# Reading the interface between a minibinder and a bacterial ester cyclase

The surface this minibinder covers on its target, a bacterial ester cyclase, combines an exposed helix, neighboring loops and a short stretch of strand, with charged side chains scattered among hydrophobic ones. All structures and binding outcomes here are computed, not measured.

Target: MTRDRLAERYRAYIDCLNRQDWARLGDFVHDRVRYNDVQIGLDGYLRMLEGDFLAIPDLRFEIERLLVDPPGVACRLHFDCTPSGRLFGIPVNGQRVRFAENVFYEFEDERIAGVWSVIDKAAVAAQVQVAPPSS

Starting binder: MTDKEASEAFSKLMEYMNKNPNPILEEAFKKFQREYGGFFSSDAETLRAFFEFVEKDPEAAEALRKILAQ

Computed backbone of the complex, before any changes:
Amino acid sequence: MTRDRLAERYRAYIDCLNRQDWARLGDFVHDRVRYNDVQIGLDGYLRMLEGDFLAIPDLRFEIERLLVDPPGVACRLHFDCTPSGRLFGIPVNGQRVRFAENVFYEFEDERIAGVWSVIDKAAVAAQVQVAPPSS
Amino acid sequence: MTDKEASEAFSKLMEYMNKNPNPILEEAFKKFQREYGGFFSSDAETLRAFFEFVEKDPEAAEALRKILAQ
Repeated sequence: MTRDRLAERYRAYIDCLNRQDWARLGDFVHDRVRYNDVQIGLDGYLRMLEGDFLAIPDLRFEIERLLVDPPGVACRLHFDCTPSGRLFGIPVNGQRVRFAENVFYEFEDERIAGVWSVIDKAAVAAQVQVAPPSS
Repeated sequence: MTDKEASEAFSKLMEYMNKNPNPILEEAFKKFQREYGGFFSSDAETLRAFFEFVEKDPEAAEALRKILAQ
């Protein structure tokens, strides 16, 4: 797969997530996908995404930075959202929070087969703990 | 529970659940997602939180133990 085709495919995958088009998720995610060294499989991947959208009704994956070197993709995702209750176990309780995810992907057969993600959970904690809602 | 132990246990659980749905553990996943805010990152800290959550429910803990013993 060329660099441009892989970039286009990754953006289509992100669009698929933002549309919550779960019937097509398997077009982008491998049946035996591994996430942070855990083989969760496609069903596990879907289970996690559905839960994330339930916890964060206004969740949107926004590509802030994209680097493509086939078969790999590196992405910085930006989130600006309003979790209704807890996020990462932190009681956000409807406060608007902004945070980033830095993630590496490995594609196989034009599908995501590996994901290595780091989320800036400390940024969320700081927004809740340091700046109380009434300030 | 170490990061490696959490990852290996969760991999084993997911591999089993993808082939053999378990209603008790499916409900535990749903309850955890509501109380923790989901599996958003699926990092070791989140996985340990999930296993601690499951251990508070004797029925779910027993189901998990049987799967992991295979």

The binder's first helix lies along target V38 to I40, and its second crosses target R47 and G51. The following loop reaches target M48, D52 and I119, and the third helix begins beside target K121. Each mutant is built on and compared with the reference, meaning the best design so far.

## 1. S41N

Binder loop residue S41 touches target I119 and hydrogen bonds to target K121 and, through its backbone, N36. Following S41N, the binder is predicted to bind about as strongly as before, so the reference stands. Asparagine loses the K121 bond but meets target Y35, perhaps an even trade.

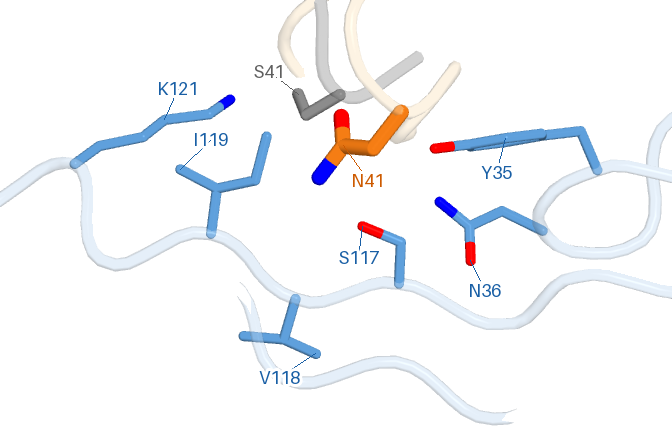
S41N, with the old side chain gray, the new one orange, and target residues including Y35, N36 and I119 blue. Only one of the repeated predictions is pictured each time, with dashes for its possible hydrogen bonds; the text follows the consensus of the predictions, so the two can differ.

## 2. M14H, E26D and D43H

In helix 1, M14 rests on target I40, while E26 in helix 2 and binder D43 in the loop form salt bridges with target R47 and K121, respectively. In silico, this mutant's affinity declines relative to the reference. The binder shifts, H14 meets target R47 and M48, and both bridges disappear. Lost charge pairing may be responsible, though the replacements cannot be separated here.

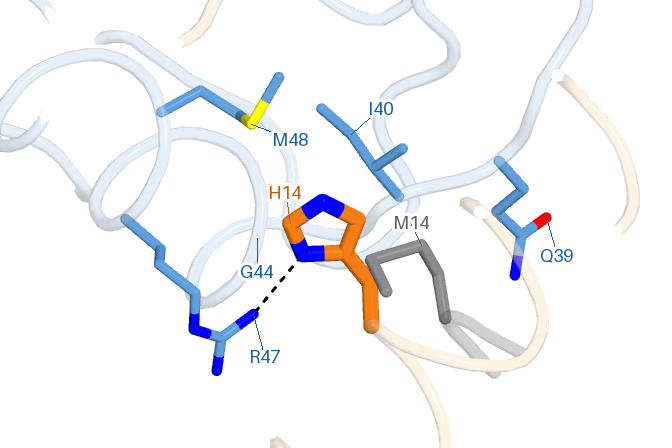
M14H near target I40, R47 and M48.

## 3. E35L and D43N

E35 in helix 2 only grazes target R86, and binder D43 pairs with target K121. With both replaced, binding is expected to decrease. L35 remains peripheral, while N43 hardly reaches K121. Asparagine has roughly aspartate's shape without its charge, making the missing salt bridge the likelier cause.

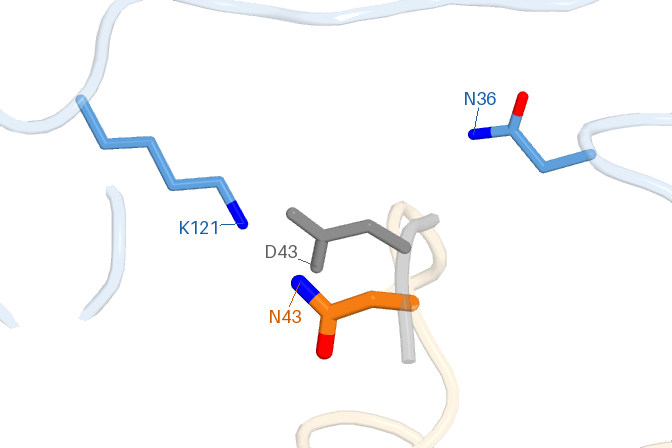
D43N beside target N36 and K121.

## 4. D43H

This time binder D43, the partner of target K121, is replaced alone. The modelled interface is plausibly less stable. Histidine hydrogen bonds to the backbone of target Y35 and N36 and touches V38, but the salt bridge goes, along with some contacts from binder F39, F40 and S41. The new bonds apparently cannot make up for that.

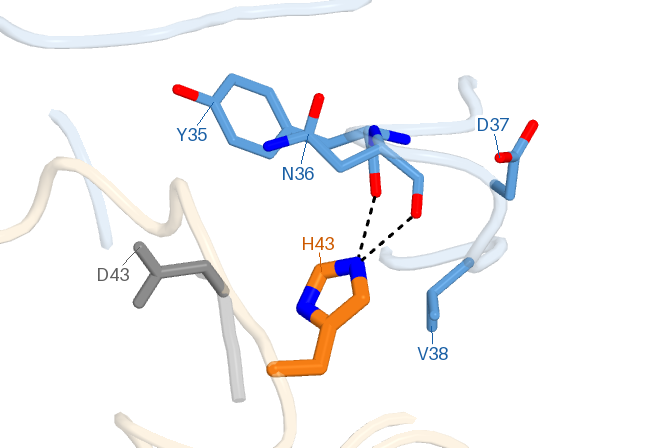
D43H near target Y35, N36 and V38, with the old binder overlaid on the new pose.

## 5. E26K, Y36T and F40H

Binder E26 pairs with target R47, Y36 in helix 2 lies against target F88 and G89, and loop residue F40 nestles among target D52, L59, F79, F88, F99 and I119. Following these replacements, the binder is predicted to bind far more weakly. It cannot be placed reliably, so its contacts are unknown. Lysine facing arginine and polar histidine in a mostly hydrophobic pocket are both reasonable suspects.

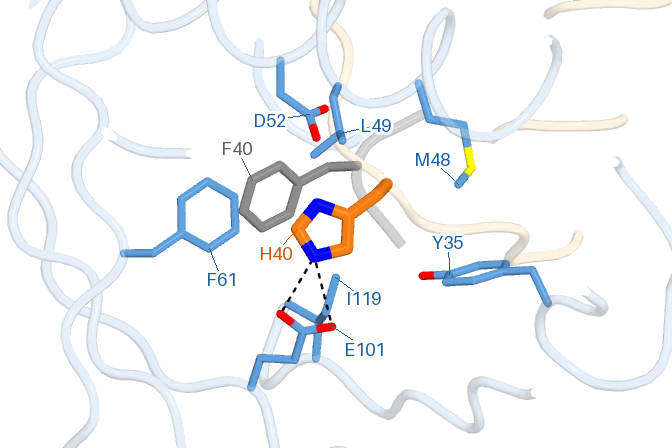
F40H with target M48, D52 and I119.

## 6. E26S

Only binder E26, the salt bridge partner of target R47, changes here. Computed affinity falls below that of the reference. Serine makes no lasting contact, and binder N18 and F39 lose their hold on target I40 and M48, respectively. A short, neutral side chain presumably offers neither the reach nor the charge to engage the arginine.

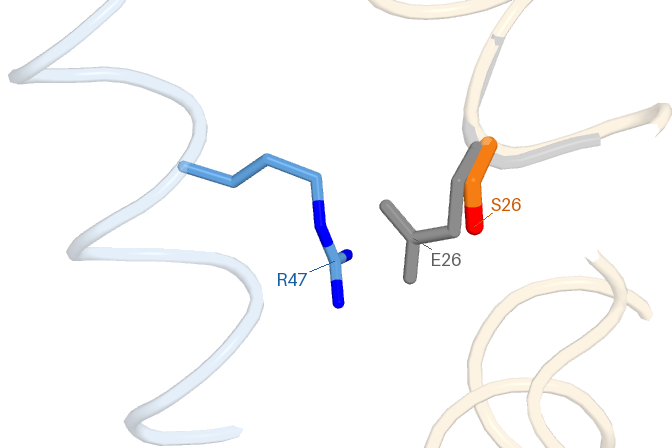
E26S opposite target R47.

## 7. S11H and N18G

In helix 1, S11 touches target V38 and hydrogen bonds to the backbone of target Q39, while N18 bonds to the backbone of target I40. For this mutant, binding is expected to decrease. H11 keeps only the V38 contact and G18 makes no steady contact, suggesting that at least one of those bonds helps anchor the helix.

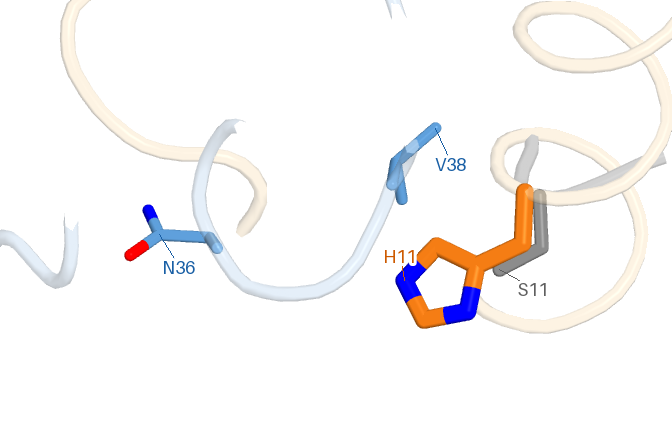
S11H near target N36 and V38, with the old binder overlaid on the new pose.

## 8. Q33A

Q33 in helix 2 hydrogen bonds to the backbone of target R47 and sits over target G51. After Q33A, the modelled interface is plausibly more stable, and this mutant becomes the reference. Alanine keeps the G51 contact, and binder R34 now reaches target L54. Glycine leaves a flat spot on the target helix, where a small partner may allow a closer fit.

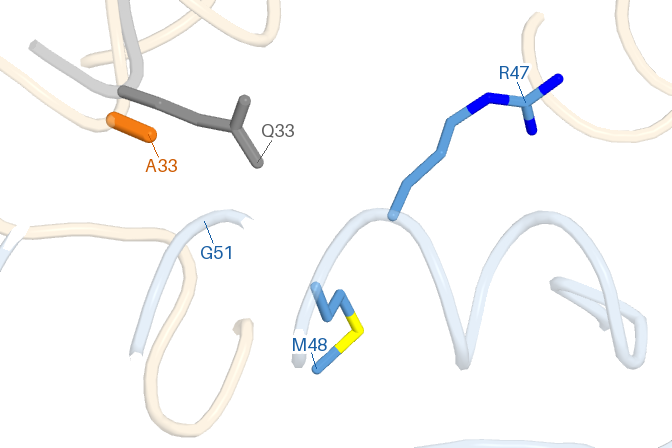
Q33A against target R47, M48 and G51.

## 9. K19E, E26I and F40V

K19 in helix 1 has no regular partner, binder E26 pairs with target R47, and binder F40 fills the hydrophobic pocket. Following these replacements, predicted binding is far weaker. E19 stays unengaged, I26 touches R47 without pairing charges, and V40 loses steady contact with the target. The vacated pocket and broken bridge probably both contribute.

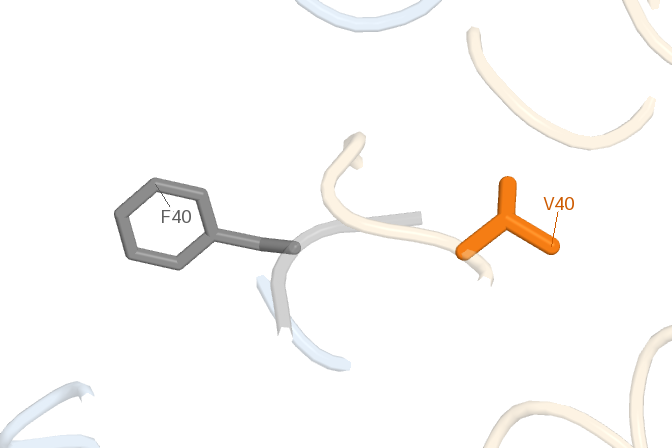
F40V, with the old binder overlaid on the new pose and no target residue close enough to draw.

## 10. G37V and F39E

In the binder loop, G37 skims target A55 and R86 to F88, while F39 touches target M48 and bonds through its backbone to target D52. In silico, affinity drops sharply, and no dependable bound arrangement emerges. Valine might restrict the turn, or glutamate might repel D52, but there are no contacts to test either idea against.

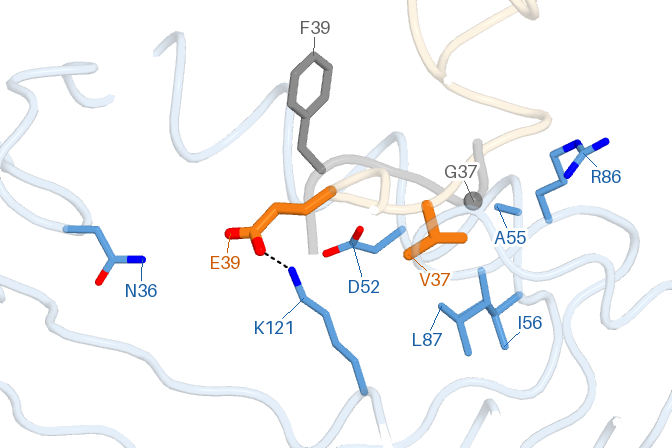
G37V and F39E with target D52, A55, R86 and L87.

## 11. D43A

Alanine removes the carboxylate through which binder D43 pairs with target K121. Binding is expected to decrease relative to the reference. A43 merely brushes the lysine and other contacts hold, which is the cleanest sign that this charge matters.

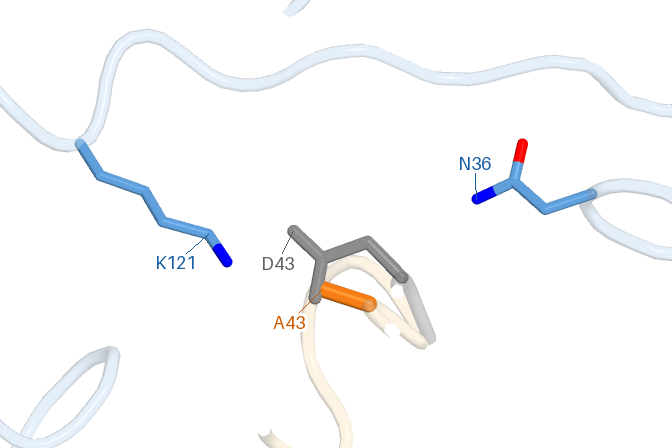
D43A beside target N36 and K121.

## 12. F10M and S42F

F10 in helix 1 leans on target I40, and S42 in the loop touches target Y35 and M48. The modelled interface is plausibly more stable, so both replacements join the reference. M10 moves to target V38, F42 spreads across target Y35, V38, I40 and M48, and binder S7 and S11 gain contacts. Burying more hydrophobic surface under the new ring is a likely explanation, although neither replacement is tested alone.

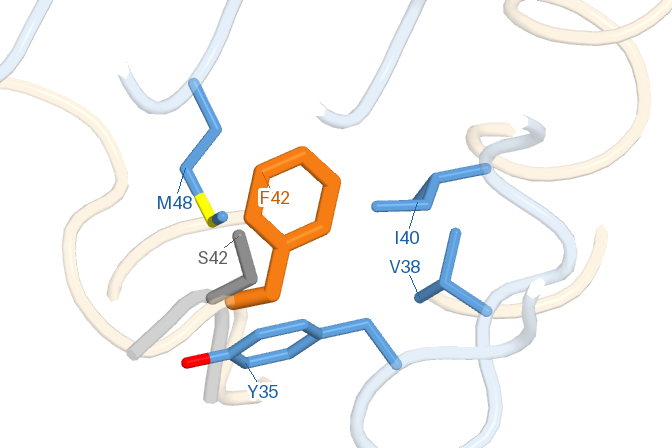
S42F among target Y35, V38, I40 and M48.

## 13. Y36M

Binder Y36 rests against target F88 and G89 and shares backbone hydrogen bonds with them. Following Y36M, the binder is predicted to bind about as strongly as before, and the reference keeps tyrosine. Methionine turns to target R86, which also gains a backbone bond from binder G37. This edge seems to accept either arrangement.

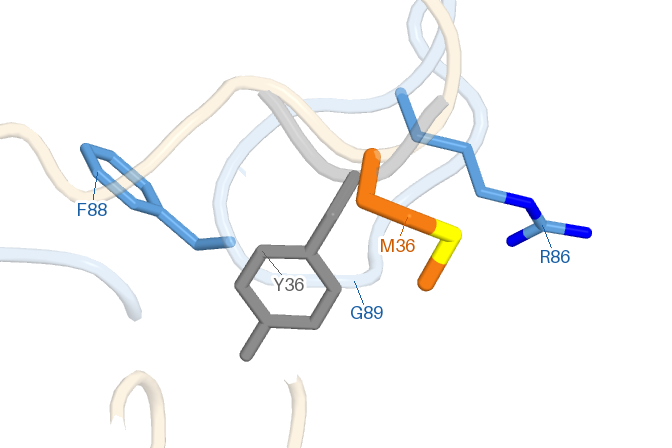
Y36M near target R86, F88 and G89.

## 14. F40V

Binder F40, seated in the pocket lined by target L59, F79, F88, F99 and I119, is now replaced alone. Computed affinity falls far below that of the reference. Valine only grazes target M48 and D52. It is presumably too short for the pocket, and no other residue moves in.

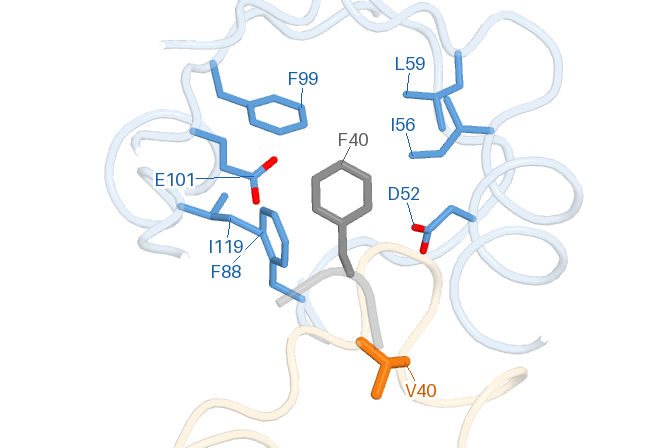
F40V with target D52, L59, F88, F99 and I119.

## 15. S7K, F40I and S41F

S7 in helix 1 touches target D37, binder F40 occupies the pocket, and binder S41 contacts target N36 and I119. With all three replaced, binding is expected to increase, making this the new reference.

K7 forms a salt bridge with target D37, and the loop rearranges. Binder I40 rests on target M48, while F41 covers target Y35, I40, G44 and M48, largely taking over from F42. Binder F39 now lies against target D52, I56, L87, F88 and I119, part of the old F40 site. That may explain why losing F40 is tolerable here, but no single replacement can take the credit.

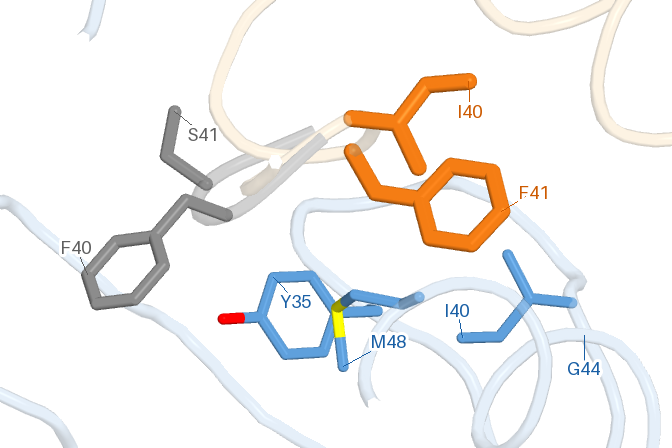
F40I and S41F near target Y35, I40, G44 and M48, with the old binder overlaid on the new pose.

## 16. E26I

Binder E26 both lies against target R47 and pairs with its charge. After E26I, the modelled interface is plausibly far less stable. Isoleucine still touches the arginine, but the salt bridge goes, as do the R47 contacts of binder M17 and N18. Glutamate may hold the arginine in position for those neighbors.

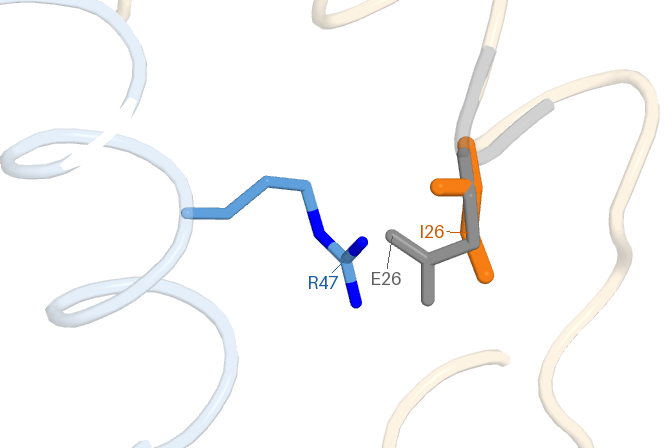
E26I opposite target R47.

## What this target wants from a binder

The best design overall is mutant 15, which carries S7K, F10M, Q33A, F40I, S41F and S42F and is predicted to bind far better than the start.

Final binder: MTDKEAKEAMSKLMEYMNKNPNPILEEAFKKFAREYGGFIFFDAETLRAFFEFVEKDPEAAEALRKILAQ

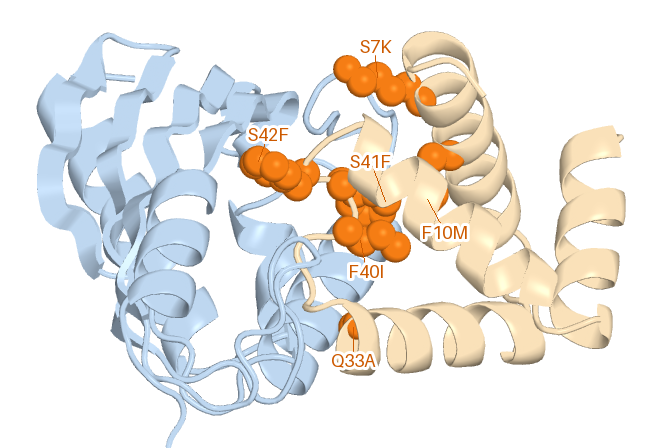
The final complex, with the target pale blue, the binder pale orange and side chains that differ from the start as orange spheres.

The predictions favor a hydrophobic binder loop flanked by charge pairs. In the loop, F39 faces target I56 and F88, F41 covers target Y35 and M48, and F42 meets target V118, I119 and K121. Around it, they favor glutamate at binder position 26 for target R47 and aspartate at 43 for target K121, which also pairs with binder E45. Alanine suits position 33, opposite target G51. Binder K7, M10, S11 and N18 line the first helix's contact face, though their support comes only from combined replacements. Position 36 accepts tyrosine or methionine.

The predictions argue against removing the acid at 26 or 43, even for a side chain that still touches the target. They also disfavor shrinking F40 unless the loop can bring another large hydrophobic residue toward its site.